# Mutations at the interface of a nanobody and a DUF1292 protein

## The starting interface

The starting design is a 115-residue nanobody (VHH) modelled against a DUF1292 domain-containing protein from Clostridia.

Target sequence: MKYITVTMDNGKQEKLEILERIDIANKHYVIVAPEDSNLAYAYRVTVKGKFEEYESVGAGKEFDAVLKKYNELVANS

Starting design: QLQLVESGGGLVQAGGSMRLSCAASRNSGIRTMGWHRQAPGKQRELVAKIIGSRTDYADSVKGRFTISRDNTKNTVYLQMNSLKVEDTAVYYCAARLALQSGYYWGQGTQVTVSS

Backbone model:
């Protein structure tokens, strides 16, 4: 299993399992979840040299676009 | 579409053990996997589910059944020990993808426990 570690708004670091990778044009996203929760989040992935940086997309139009692409992917696979 | 295929069912004597397997057609995106069962004349009921590392069991099977998921495969297992005649049912695999509300279901596998 592959994970990312992110810093939450309260400063706490959290380990999130990568469930799916989503590409929309040149933008890259991951669908992630905490180890023992049925919640899921979308994070934007940016490549900086040898590293990947992850930023929550939150709620809004970007999340809706990621969700739409995700729904298309899972319907076709 | 996500497809689920159960295997491992059959006839077993009371007190015996049996292991069910369920293979999913994909391993990414699946957040919840589990087992339900339906005995003749009864409603389908949850037996066990796994969400990430958390497991939940029906009271009637606690201590006898164990659900597990292979992290390198798209397979969930149900180990059933100390089987009782009351465990006789069709066992269905179920899965839910992350960010989806609906469940996908297998075709079911018959488990028959004889006295």
């Amino acid at each position: 299993m592959k994970y990312i570690t992110v810093t939450m708004d309260n400063g706490k670091q959290e380990k999130l399992e990568i469930l799916e990778r989503i590409d929309i044009a040149n933008k890259h996203y991951v669908i992630v979840a905490p180890e023992d929760s049925n919640l899921a989040y979308a994070y934007r992935v940016t490549v900086k040299g040898k590293f990947e940086e992850y930023e929550s997309v939150g709620a809004g139009k970007e999340f809706d676009a990621v969700l739409k692409k995700y729904n298309e992917l899972v319907a076709n696979s | 579409q996500l497809q689920l295929v159960e295997s491992g069912g059959g006839l077993v004597q009371a007190g015996g053990s049996m292991r069910l397997s369920c293979a999913a057609s994909r391993n990414s995106g699946i957040r919840t996997m589990g087992w339900h069962r339906q005995a003749p004349g009864k409603q389908r009921e949850l037996v066990a589910k796994i969400i990430g590392s958390r497991t939940d069991y029906a009271d009637s099977v606690k201590g006898r059944f164990t659900i597990s998921r292979d992290n390198t495969k798209n397979t969930v297992y149900l180990q059933m020990n100390s089987l009782k005649v009351e465990d006789t049912a069709v066992y269905y695999c179920a899965a839910r993808l992350a960010l989806q509300s609906g469940y996908y279901w297998g075709q079911g596998t018959q488990v028959t426990v004889s006295s």

Residues are numbered sequentially along each chain, without an antibody scheme. All three of the binder's complementarity-determining regions (CDRs) meet the target. In CDR1, R26 and R31 form salt bridges with target E20 and E17, respectively. In CDR2, I51, S53 and R54 lie along the target's acidic loop, which spans P34 to A40. In CDR3, L99 sits among target I31, A40, L67 and Y70, while L97, A98 and Q100 meet the target helix at V74, Y70 and N71.

Each trial mutates the template, meaning the best binder so far. All structures and outcomes are computational predictions, evaluated at the interface rather than measured.

## CDR3 and its surroundings

Trial 1 tests R31Y/L97V/A98F, and predicted binding deteriorates. The variant cannot be placed reliably on the target, so its contacts are unknown. In the template, R31 pairs with target E17 and hydrogen-bonds to the backbone of P34, E35 and S37, a network that tyrosine is unlikely to reproduce. Phenylalanine also adds considerable bulk beside target Y70. The loss cannot be assigned to one mutation, and none is kept.

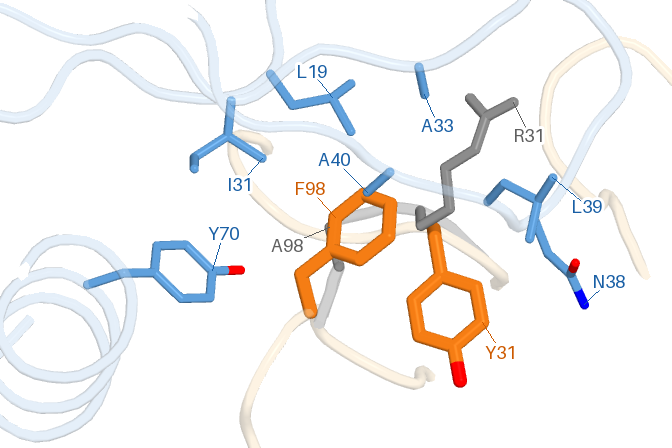
R31Y and A98F laid onto the template's pose near target L19, A33, N38 and Y70, with old side chains in gray, new ones in orange and target residues in blue. Only one of the repeated predictions is pictured each time, with dashes for its possible hydrogen bonds; the discussion ignores those that don't recur across predictions.

In trial 2, the R96H/L99I variant is compared with the template, and its predicted binding is worse. Binder R96 only grazes target N38, whereas L99 occupies the hydrophobic pocket formed by target I31, A40, L67 and Y70. Isoleucine branches closer to the backbone and may fit that pocket poorly, but the variant has no dependable pose and the histidine could also contribute. The template stands.

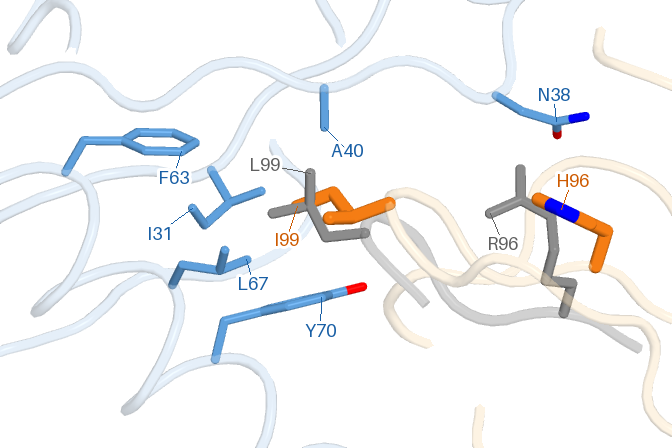
L99I and R96H with target I31, N38, A40, F63, L67 and Y70.

Applied to the template in trial 3, R96K/A98P/Q100I is predicted to favor binding. P98 keeps the backbone hydrogen bond to target Y70 and adds packing against L19 and N38. I100 trades glutamine's hydrogen bond to target N71 for packing across Y70, N71 and V74, while K96 remains marginal. Elsewhere, binder S28 and G29 lose their hydrogen bonds to the target, and R31 rearranges its loop contacts. The added nonpolar contact plausibly outweighs the lost bonds, although no mutation is isolated. All three enter the template.

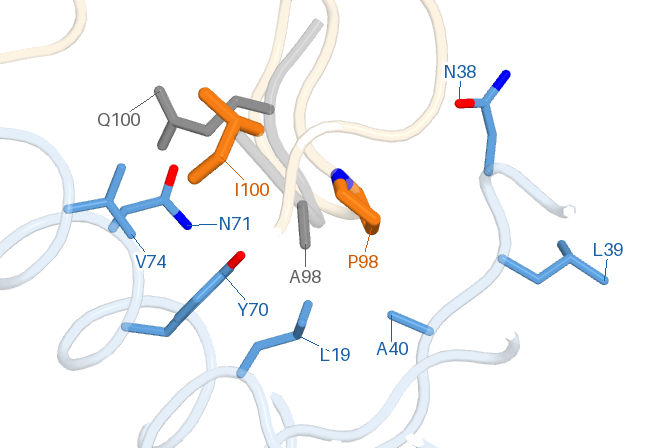
A98P and Q100I with target L19, N38, Y70, N71 and V74.

## CDR2 and the acidic loop

For R54N, in trial 4, modelled binding improves. The template's arginine hydrogen-bonds to the backbone of target D36, whereas asparagine makes no persistent contact with the target. Binder T32, however, gains a backbone hydrogen bond to target N38. The contacts at position 54 do not explain the gain, which may come from the neighboring loops settling differently. N54 is carried forward.

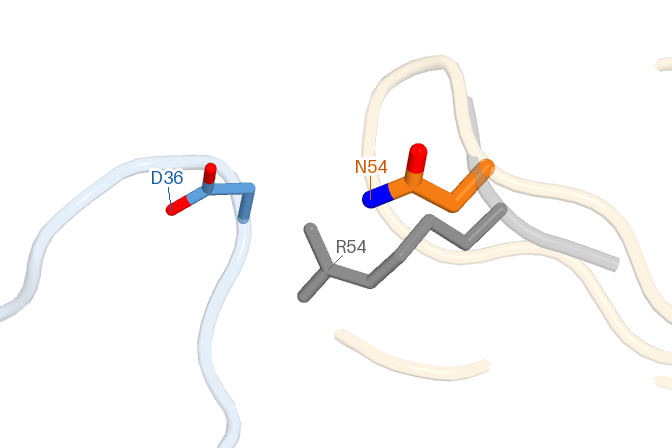
R54N beside target D36.

Trial 5 sets I51L against the template, and computed binding is about equivalent. Leucine rests against target D36 and S37 just as isoleucine does, suggesting that this site accepts either branching pattern at this size. The salt bridge between binder R26 and target E20 disappears without an evident net cost. The template retains I51.

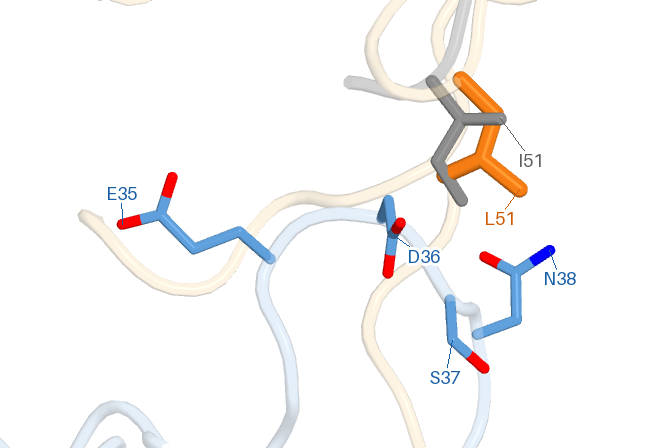
I51L with target E35, D36, S37 and N38.

## CDR1 and the neighboring loops

In trial 6, S28P/L97V is predicted to strengthen binding. Both positions remain peripheral: S28 skims target E17 and P28 skims L19, Y70 and V74, while the light contact at binder position 97 moves from target V74 to Y70. The clearer change is at binder R26, which gives up target E20, hydrogen-bonds to the backbone of V74 and S77, and lies against S77. Proline may restrict CDR1 to a shape that directs R26 toward the target's C-terminus, though its effect cannot be separated from that of valine. Both mutations join the template.

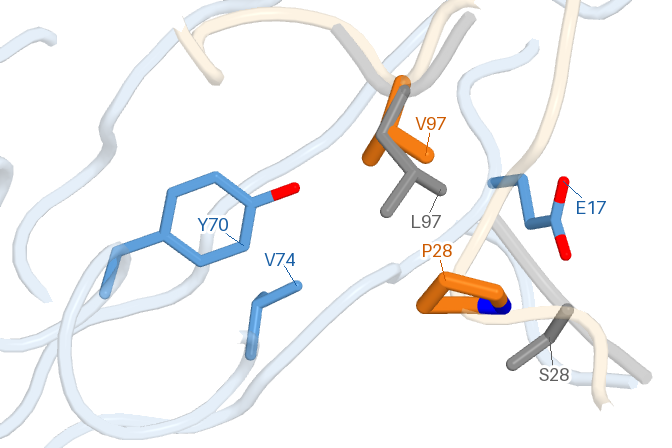
S28P and L97V with target E17, Y70 and V74.

Trial 7 introduces P98A/I100Q/S101P, and predicted binding declines. A98 keeps the backbone bond to target Y70 but loses the packing against L19 and N38. Q100 regains its hydrogen bond to target N71 and still meets V74, but no longer covers Y70. Neither serine nor proline at binder position 101 engages the target consistently, and binder R31 loses some loop contacts. The result is consistent with P98 and I100 being useful, although S101P may carry its own cost. The variant is set aside.

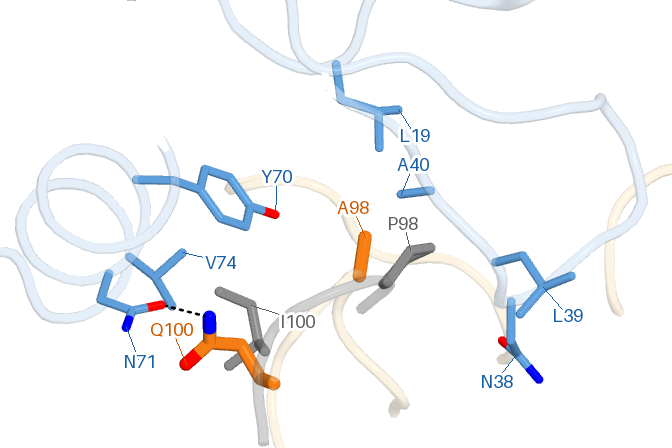
P98A and I100Q with target L19, N38, Y70, N71 and V74.

The R26K variant of trial 8 is judged about equal to the template in predicted binding. Lysine keeps a hydrogen bond to the backbone of target S77 but lacks arginine's other contacts with S77 and V74. Those extra contacts appear to add little, at least while a long, positively charged side chain still reaches the end of the target chain. R26 stays.

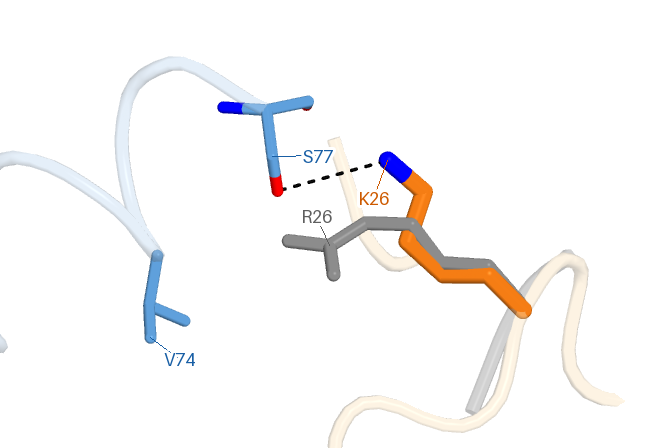
R26K with target V74 and S77.

Applied in trial 9, P28A/T32S/I100V strongly disfavors modelled binding. S32 preserves threonine's hydrogen bonds to target N38, and A28 makes only glancing contact with target L19. V100, one carbon smaller than isoleucine, holds target V74 but loses Y70 and N71. Binder R31 also loses its bond to the backbone of target E35. Reduced coverage of the helix is a likely cause, possibly compounded by a more flexible CDR1. None of these mutations is retained.

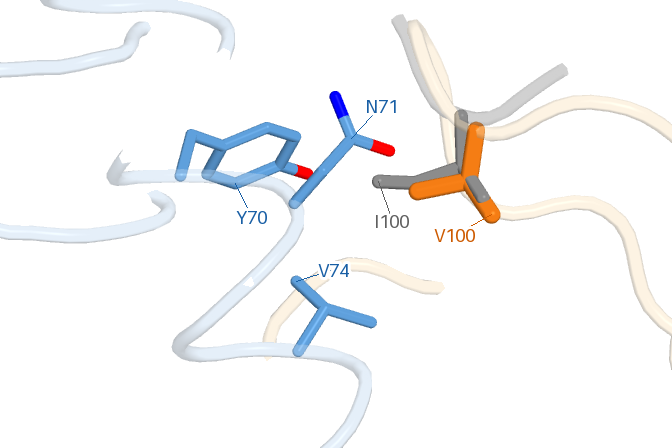
I100V with target Y70, N71 and V74.

With R26Y/G52K, in trial 10, predicted binding deteriorates sharply. No trustworthy pose emerges, so only the template's contacts offer clues. Tyrosine removes the charge and flexibility with which R26 reaches target V74 and S77. Lysine adds a long side chain where G52 lies close to target D36, and may crowd the site or strain the CDR2 turn despite its complementary charge. Either could be responsible, and the template is unchanged.

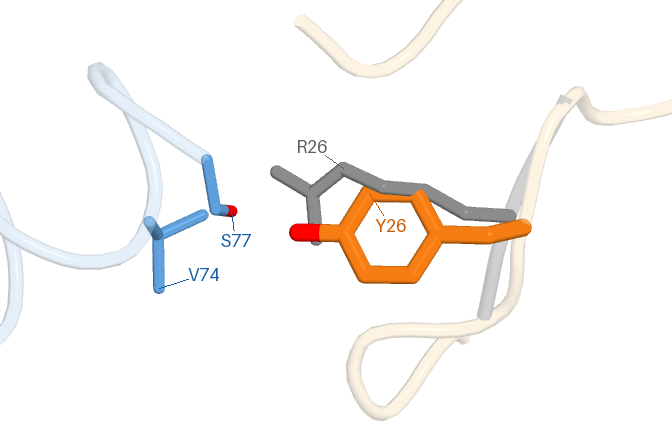
R26Y laid onto the template's pose beside target V74 and S77.

## The CDR3 tip, the pocket and the helix

Trial 11 compares L99W/I100L with the template, and computed binding is far worse. W99 retains leucine's pocket contacts, extends to target Y41 and F63, and hydrogen-bonds to the backbone of A40. L100, however, has no lasting hold on the target, and binder R26 and R31 each lose some contacts while gaining others. Tryptophan may displace the loop, or leucine may suit the helix poorly. In either case, a more extensively contacted pocket does not ensure a better interface. Both mutations are dropped.

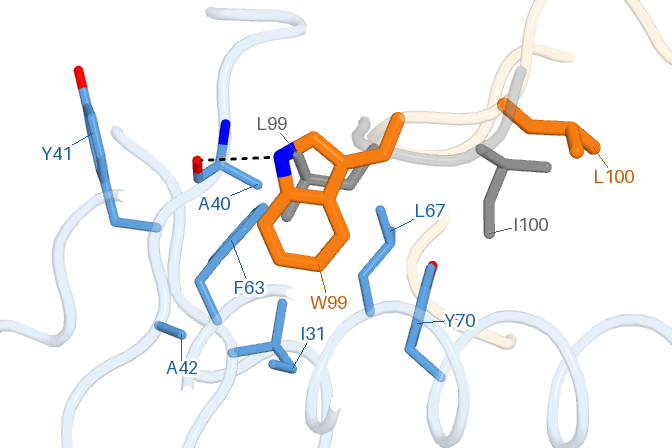
L99W and I100L with target I31, A40, Y41, F63, L67 and Y70.

In trial 12, R31M/L99R is predicted to weaken binding greatly. The variant finds no well-defined position on the target. Methionine cannot supply R31's salt bridge to target E17 or its hydrogen bonds to the loop backbone, and arginine at binder position 99 would bring a charge into a nonpolar pocket. Both are plausible liabilities, but their shares are unresolved. The template keeps R31 and L99.

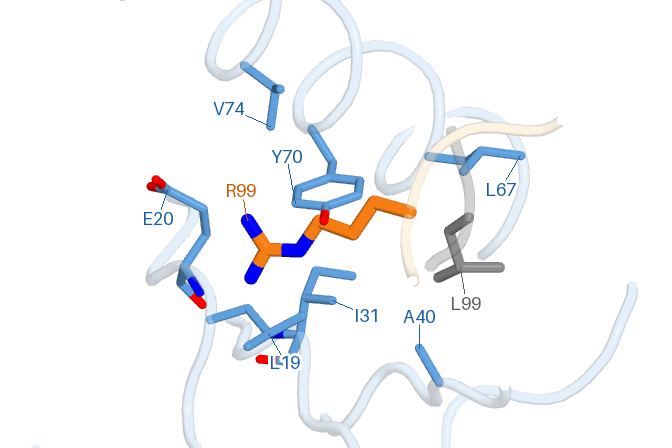
L99R laid onto the template's pose among target L19, I31, A40, L67 and Y70.

For I100F, in trial 13, expected binding falls steeply. Phenylalanine contacts target N71, V74 and A75 but leaves Y70. New contacts appear at binder L2, P98 and S101, while R31 loses its packing against target N38 and binder T32 loses its backbone bond to that residue. The ring may shift the binder away from its fit on the acidic loop. Of the side chains tried at position 100, only isoleucine spans target Y70, N71 and V74, and it remains in the template.

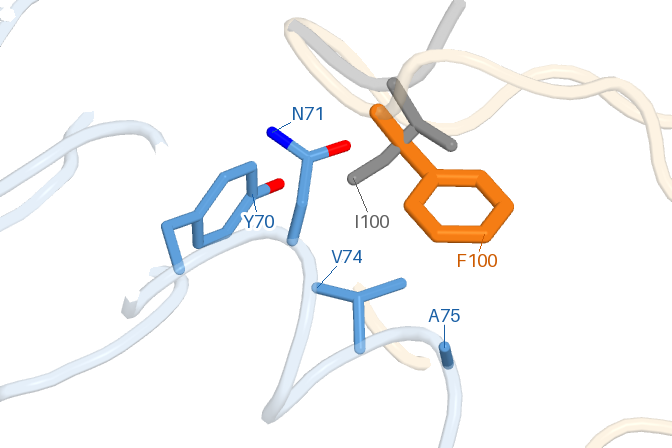
I100F with target Y70, N71, V74 and A75.

The P98M variant of trial 14 is judged far worse than the template in predicted binding. Proline fits against target L19 and N38 while its backbone bonds to Y70, but with methionine the complex is too uncertain to assign contacts. A longer side chain may overfill this space, and losing the ring may loosen the backbone that presents binder L99 and I100. P98 is retained.

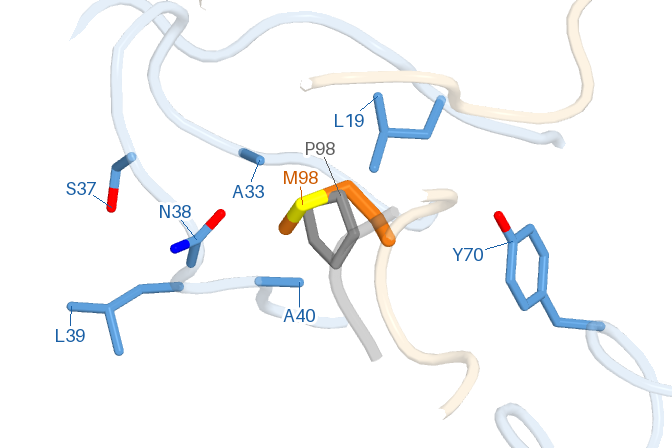
P98M with target L19, A33, N38, A40 and Y70.

Applied in trial 15, P98I strongly disfavors predicted binding. This variant also lacks a reliable pose, so hydrophobicity alone seems insufficient to replace proline against target L19 and N38. Alanine and proline both allow a defined complex, whereas the methionine, isoleucine and phenylalanine variants do not, the last with other mutations present. This suggests a size limit at binder position 98. The template stands.

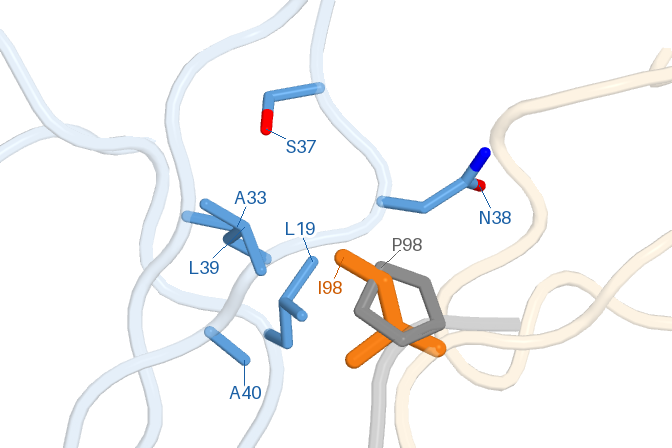
P98I with target L19, A33, S37, N38, L39 and A40.

## The CDR2 edge

Trial 16 tests I51G, and modelled binding deteriorates greatly. Glycine removes the side chain that rests against target D36 and S37, and no convincing bound arrangement is found. Since leucine is tolerated here, the position probably needs aliphatic bulk, whether to contact the target or to support the shape of CDR2. I51 is kept.

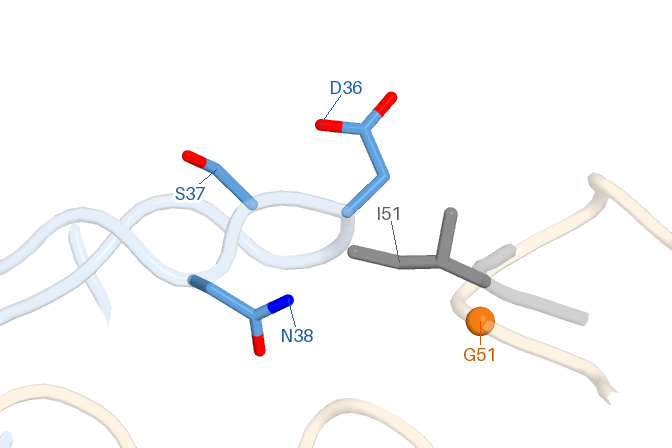
I51G with target D36, S37 and N38.

## The resulting interface

The best design overall is the template established in trial 6, which carries S28P/R54N/R96K/L97V/A98P/Q100I. Its predicted binding is far better than that of the starting design, and its interface is modelled with confidence.

Final design: QLQLVESGGGLVQAGGSMRLSCAASRNPGIRTMGWHRQAPGKQRELVAKIIGSNTDYADSVKGRFTISRDNTKNTVYLQMNSLKVEDTAVYYCAAKVPLISGYYWGQGTQVTVSS

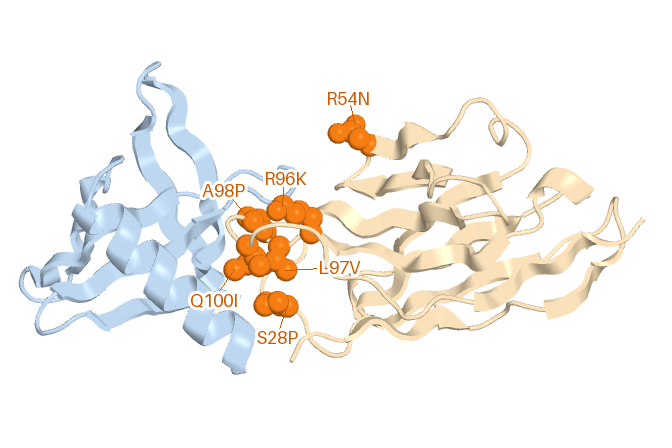
The whole final complex, with the target in pale blue, the binder in pale orange and side chains that differ from the start as orange spheres.

## What the target favors in a binder

The predictions favor a compact, nonpolar CDR3 tip. Binder P98 fits against target L19 and N38, binder L99 fills the pocket of target I31, A40, L67 and Y70, and binder I100 lies across the helix. Single mutations support the preferences at positions 98 and 100, while the case for L99 rests on its contacts and on combined mutations.

Along the acidic loop, the favored design uses R31 to pair with target E17 and donate hydrogen bonds to the backbone, although R31 is never mutated alone. Binder T32 hydrogen-bonds to target N38, position 51 takes isoleucine or leucine, and position 54 does better with asparagine than arginine. At the target's C-terminus, binder Q1 adds hydrogen bonds, and either arginine or lysine serves at position 26. Binder P28 and V97 are favored as a pair, probably through loop shape.

The predictions argue against larger side chains at binder position 98, phenylalanine at 100 and glycine at 51. With less certainty, they also disfavor removing the charge at 31, placing charge, extra bulk or different branching at 99, and using glutamine, valine or leucine at 100. On this target, a close match of shape appears to matter more than added hydrophobic bulk.